A site lined with aliphatic and aromatic side chains, with charged groups scattered among them, poses a mixed chemical problem: a binder must cover the nonpolar surface while leaving each charge access to water or to a partner. Pheromone-binding protein-related protein 6 of Drosophila melanogaster presented such a site, formed by several helices and their adjoining loops.

Target sequence: QEPRRDGEWPPPAILKLGKHFHDICAPKTGVTDEAIKEFSDGQIHEDEALKCYMNCLFHEFEVVDDNGDVHMEKVLNAIPGEKLRNIMMEASKGCIHPEGDTLCHKAWWFHQCWKKADPVHYFLV

Starting sequence of the 70-residue minibinder: NKIDERMAPGLFNMAIMMFKLVKIIEELLKSGKDKKKYEESKKLLADVIEADKPPYDDEFISFLEKVLKN

Here is the predicted structure of the unmutated complex.
């Protein structure tokens, strides 16, 4: 199913916020804009720099523990607003326990899981 | 509530980014060291709140508005 890209979605202010973190993480990982755009707007793919870009974003978002792992249940429980929290918990229940031998692959695992569950609204900056 | 349940998995990374923006604003306020960045970060959060977008309930918006009032 094609992603929604109509000037209202993704919201422009969110794209601006995403650029801030992009400018931190893209140089650190060497990911290309082409790899990001393809994953965001096209096909899921397994570019190693992209995987580490996604991991860098989780670190910048401060959602990782001392080992660098994301604990998705803790992240979900921190969402303010009971209705939003419950909707996101239900929607993400298939994307809680990542697979992978590396932190970069685990970060990518979350992103591909989210994109598969909601290909219309998923985006990556 | 403005959230379409079909949208929620696609919104998750965005929500995490927004929580981080709030943390940045709070740390900038606490430190007082970079007033330009503080005002830019608050403007960005205000722009996110004012956007006509479906993902947020009233309780979440109220939380974000309290951050802006600091």

The binder engaged the site mainly through its first helix, supported by its second and third helices and by loop residues. Each trial made one substitution in the current lead and was compared with that lead. All structures and binding outcomes described here came from computation rather than measurement.

The first trial, P55Y, made predicted binding much stronger. Pro55, in the binder's second helix, had made no stable contact with the target, whereas the tyrosine lay against target Trp9. Nearby, binder Asp52 came into contact with target Ile14. An aromatic ring can cover an indole that the compact proline cannot reach, which probably accounted for the gain. This variant became the current lead.

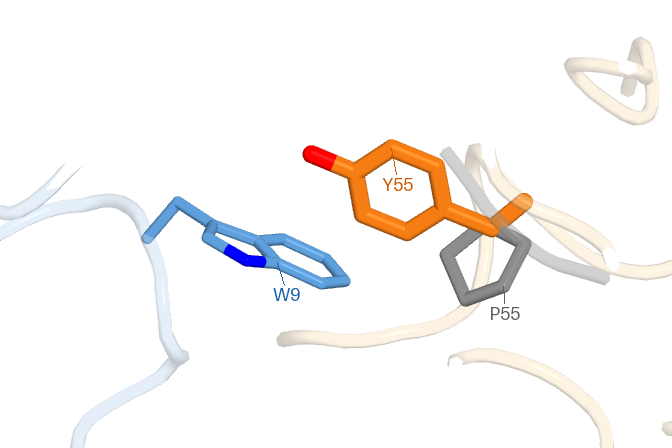
P55Y beside target Trp9, with the old side chain in gray, the new one in orange and the target in blue. Only one of the repeated predictions is pictured each time, with dashes for its possible hydrogen bonds; some don't hold up in repeat predictions, and the text doesn't count them.

With N13H, predicted binding was weaker, and the lead was unchanged. Asn13 in the binder's first helix had only grazed target Phe61 and Phe123. Histidine rested more fully on Phe61, so closer contact alone did not make a better design. The larger, still polar ring may have been hard to accommodate among these aromatic side chains.

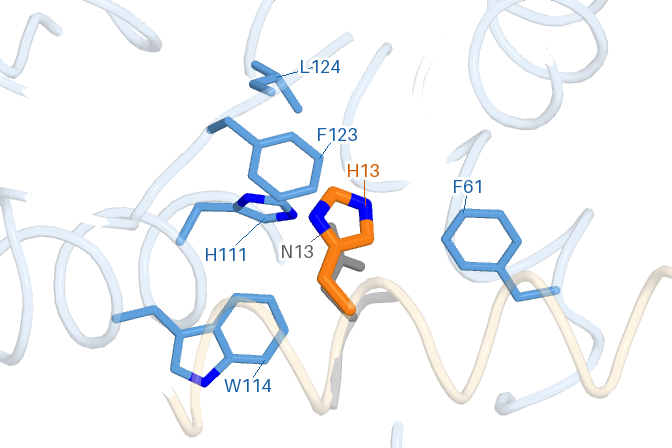
N13H among target Phe61, His111, Trp114 and Phe123.

E5P was expected to enhance affinity greatly, and it joined P55Y in the current lead. Both glutamate and proline only brushed target Ile87 and Ala91, so direct contacts did not explain the result. Position 5 lay at the start of the binder's first helix, where proline is often well tolerated, and its rigid ring may have helped to set the backbone in a suitable conformation.

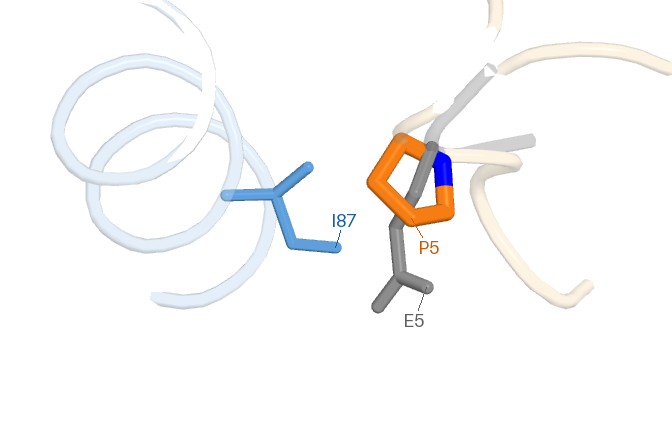
E5P near target Ile87.

The substitution F19M was predicted to be neutral. Binder Phe19 had leaned on target Pro80, and methionine reached both that residue and the neighbouring Ile79. This target loop apparently accepted either hydrophobic side chain, with the wider reach of methionine perhaps offset by the cost of ordering a flexible chain. Phenylalanine was retained.

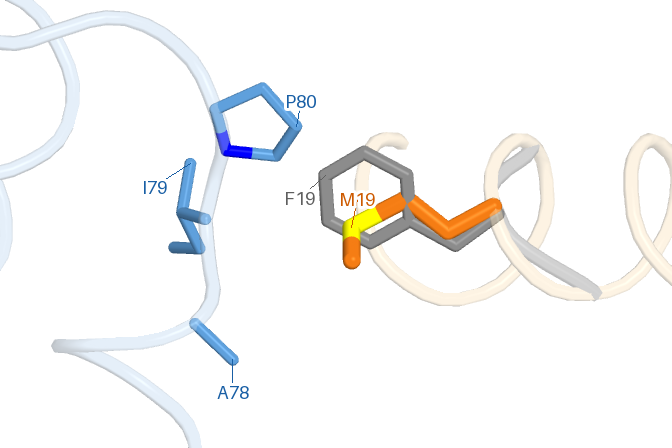
F19M alongside target Ala78, Ile79 and Pro80.

K20H gave much weaker predicted binding and was not adopted. Lys20 in the binder's first helix had lain against target Phe21, Glu60, Phe61 and Glu62, forming a hydrogen bond to the Glu60 backbone and a salt bridge with Glu62. Histidine preserved the hydrogen bond and most of the packing but lost Glu62 altogether. Being shorter and largely uncharged, it probably could not replace a side chain that offered both a hydrocarbon stem to the aromatic rings and a positive tip to the carboxylate.

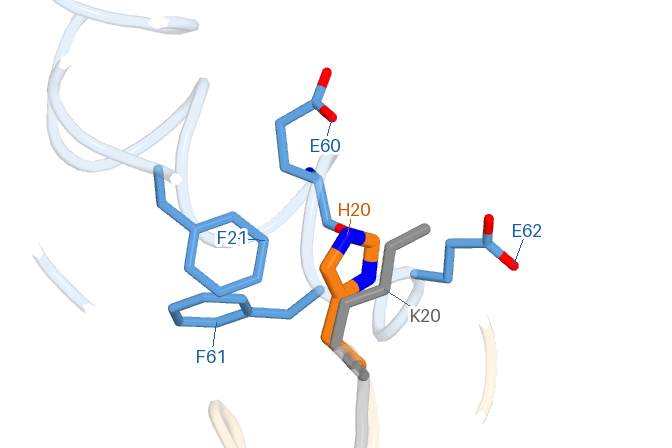
K20H with target Phe21, Glu60, Phe61 and Glu62.

In the next trial, I16F was predicted to be strongly deleterious. Binder Ile16 had sat against target Phe61 and Val63, and phenylalanine kept these contacts while adding Val75. Toward the binder's amino terminus, however, Ile3 parted from target Lys83 and Leu84, and Ala8 from target Met88. The ring may have been too bulky to fit without shifting the helix. The lead kept its isoleucine.

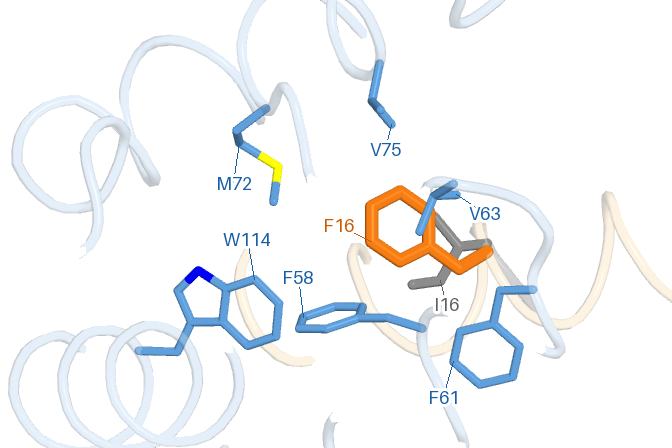
I16F surrounded by target Phe58, Phe61, Val63, Met72, Val75 and Trp114.

K43A left predicted binding essentially unchanged and was not carried forward. Neither lysine nor alanine at this position in the second helix made lasting contact with the target. Although contacts appeared elsewhere, including one between binder Phe19 and target Ile79, the outcome was consistent with a side chain lying outside the interface.

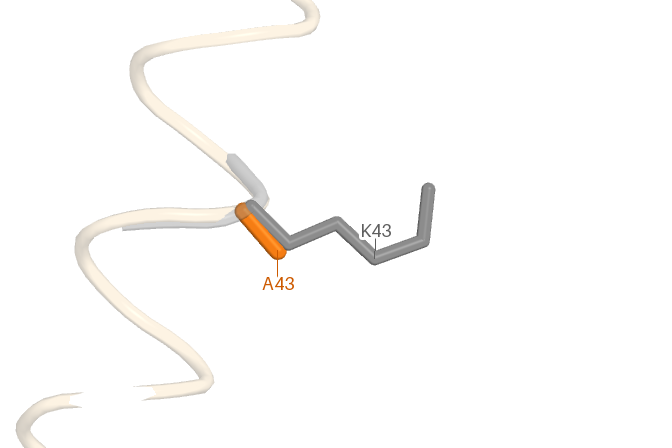
K43A, with no target residue close enough to be drawn.

V48W was expected to reduce affinity sharply, so valine stayed. Val48 in the binder's second helix had fitted against target Ala13 and Ile14. The tryptophan variant could not be placed reliably on the target, leaving no new contacts to interpret. One plausible reading was that a large indole did not fit where the two helices approached closely.

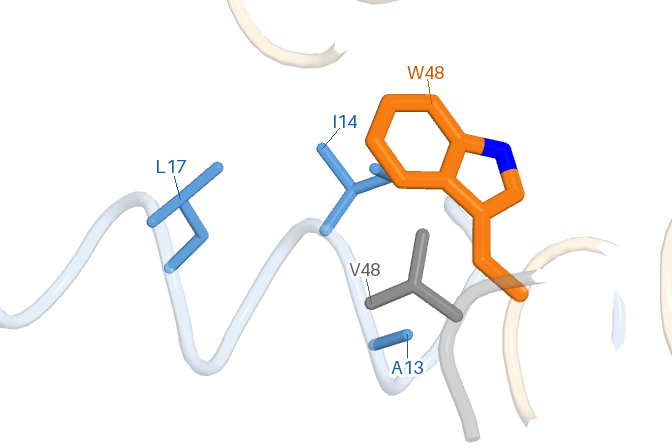
V48W with target Ala13, Ile14 and Leu17.

Predicted binding was much weaker after M14V. Met14 had extended from the binder's first helix to target Trp9, Pro11, Ile14 and Phe123, whereas valine reached only Ile14 and Phe123. A long, flexible side chain seemed necessary to span this nonpolar patch, and the β-branched valine may also have suited the helix less well. The substitution was set aside.

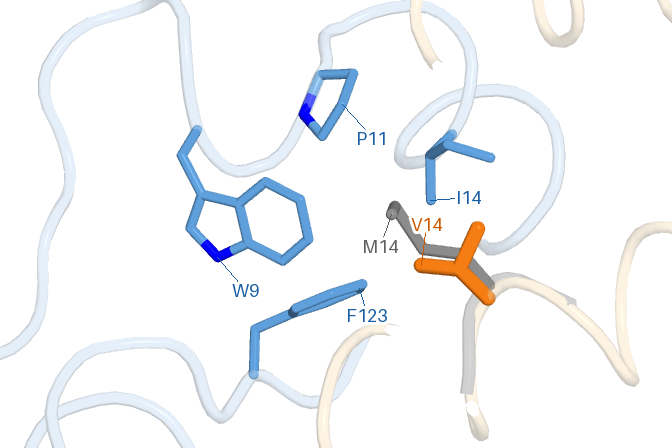
M14V among target Trp9, Pro11, Ile14 and Phe123.

The R6K trial produced no appreciable change in expected affinity. Binder Arg6 had only marginal contact with target Asp118, and the same was true of lysine. Both offered a positive charge at the edge of the interface, where the exact shape of the charged group appeared to matter little. Arginine remained in the current lead.

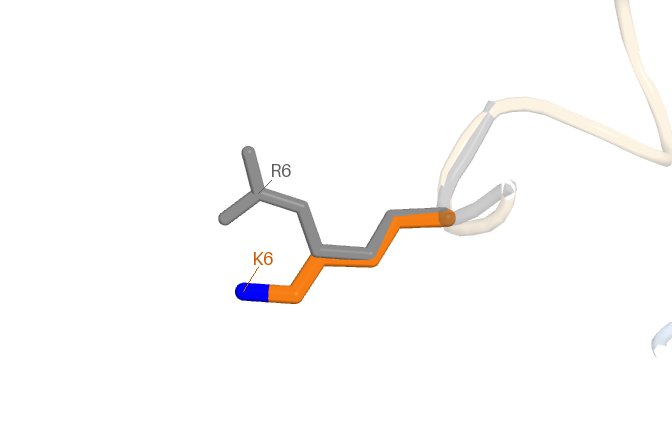
R6K on the binder, with no target residue near enough to appear.

K23Y was predicted to be highly deleterious and was discarded. Binder Lys23 had formed a salt bridge with target Glu62, while tyrosine merely lay against that residue. Binder Lys20 also lost its packing against Glu62. Together with K20H, this suggested that the glutamate was best met by positive charge, for which a neutral ring was a poor replacement.

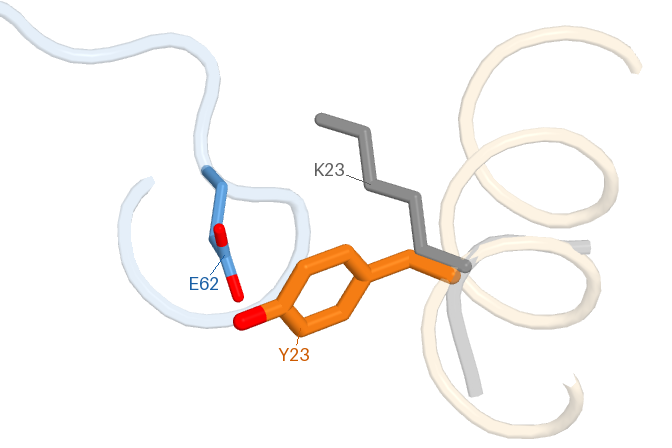
K23Y next to target Glu62.

For L21V, the prediction was a large reduction in affinity. Both side chains touched target Leu17, so the local contacts did not explain the loss. Farther away, binder Ile3 left target Lys83, Leu84 and Ile87 for Glu90 and Ala91. The shorter side chain may have altered how the first helix was seated, or made that helix less stable. Leucine was kept.

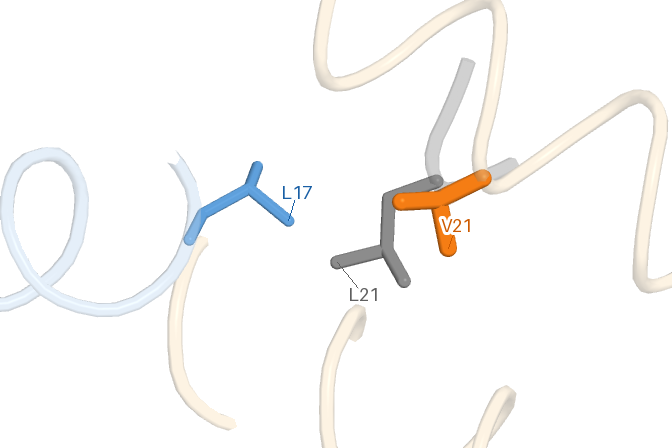
L21V facing target Leu17.

F12L probably weakened predicted binding, although this outcome was less certain. Binder Phe12 had occupied a hydrophobic pocket formed by target Met72, Val75, Leu76, Ile79 and Trp114. Leucine kept Leu76 and picked up Met88 but lost the others, suggesting that it filled the pocket less completely than the aromatic ring. The current lead stood.

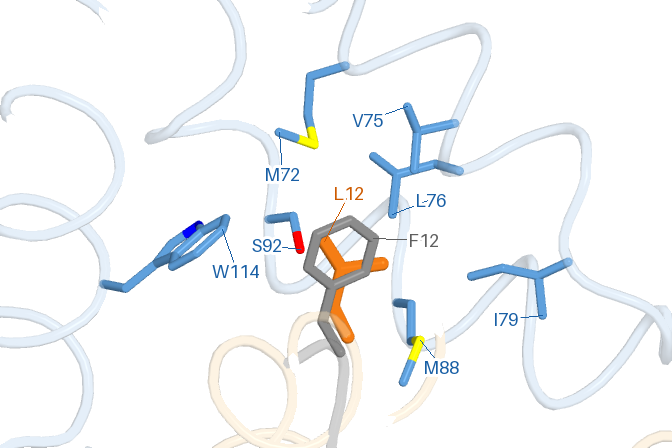
F12L amid target Met72, Val75, Leu76, Ile79, Met88 and Trp114.

I3F was expected to reduce affinity and was not taken forward. Ile3, in the binder's amino-terminal loop, had rested on target Lys83, Leu84 and Ile87. Phenylalanine maintained contact with Leu84 and Ile87 but not Lys83, which also lost its packing with binder Asp57. The flat ring may have matched this helical surface less well than the branched aliphatic chain.

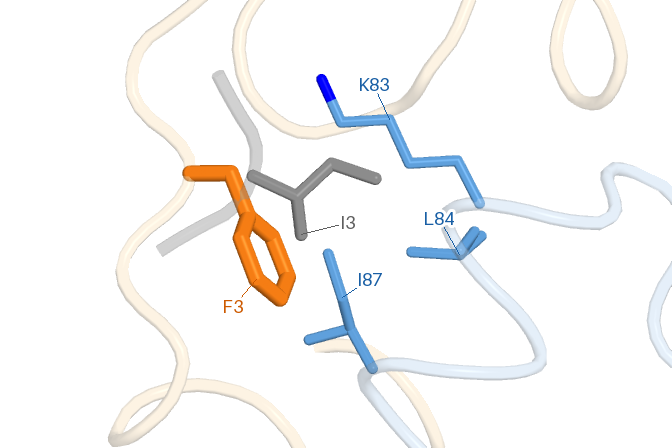
I3F beside target Lys83, Leu84 and Ile87.

G10A made predicted binding slightly stronger and was incorporated into the lead. Gly10 in the binder's first helix had scarcely reached target Trp9, His121 and Phe123, whereas alanine settled against Trp9 and His121. The methyl group plausibly filled a small gap and stabilized the helix. Contacts elsewhere shifted both ways, in keeping with a modest gain: binder Phe12 regained target Met88, for example, while binder Met14 lost target Pro11.

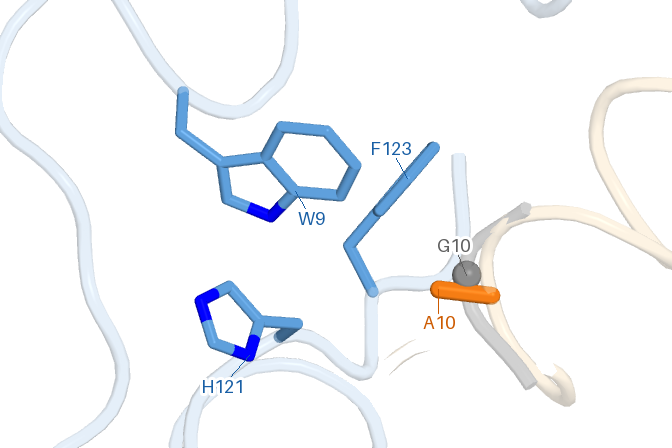
G10A with target Trp9, His121 and Phe123.

The best design of the series therefore carried E5P/G10A/P55Y. Its predicted binding was much stronger than that of the starting design, and its interface was modelled with confidence.

Final sequence: NKIDPRMAPALFNMAIMMFKLVKIIEELLKSGKDKKKYEESKKLLADVIEADKPYYDDEFISFLEKVLKN

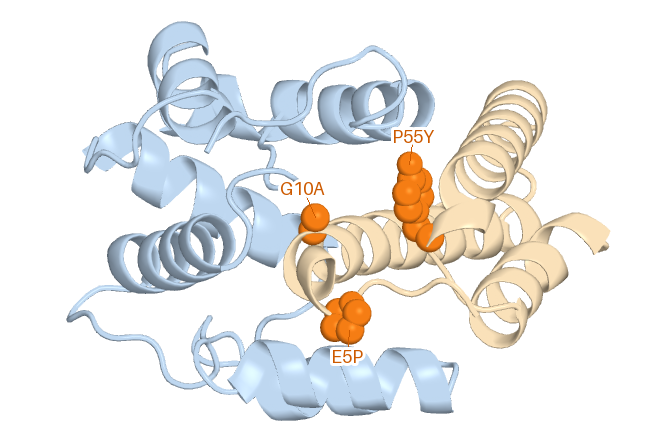
The final complex, with the target in pale blue, the binder in pale orange and the side chains of E5P/G10A/P55Y as orange spheres.

Taken together, the predictions favored a binder whose first helix carried hydrophobic side chains closely matched to the site in size. These were a long methionine at position 14 spanning target Trp9, Ile14 and Phe123, isoleucine at 16 against target Phe61 and Val63, leucine at 21 against target Leu17, and probably an aromatic ring at 12 in the pocket by target Trp114. Proline was strongly preferred to glutamate at position 5, and alanine slightly to glycine at 10. Around this core, the predictions favored lysines at 20 and 23 to pair with target Glu62, and tyrosine at 55 to cover target Trp9.

Binder positions 6, 19 and 43 tolerated the substitutions tried without predicted benefit. The changes to avoid were removing positive charge near target Glu62, shortening positions 14 or 21 to valine, and introducing larger rings at 3, 13, 16 or 48. Added bulk was predicted to help where the original residue had left target surface within reach but largely untouched, and to hurt where a compact aliphatic side chain already fitted.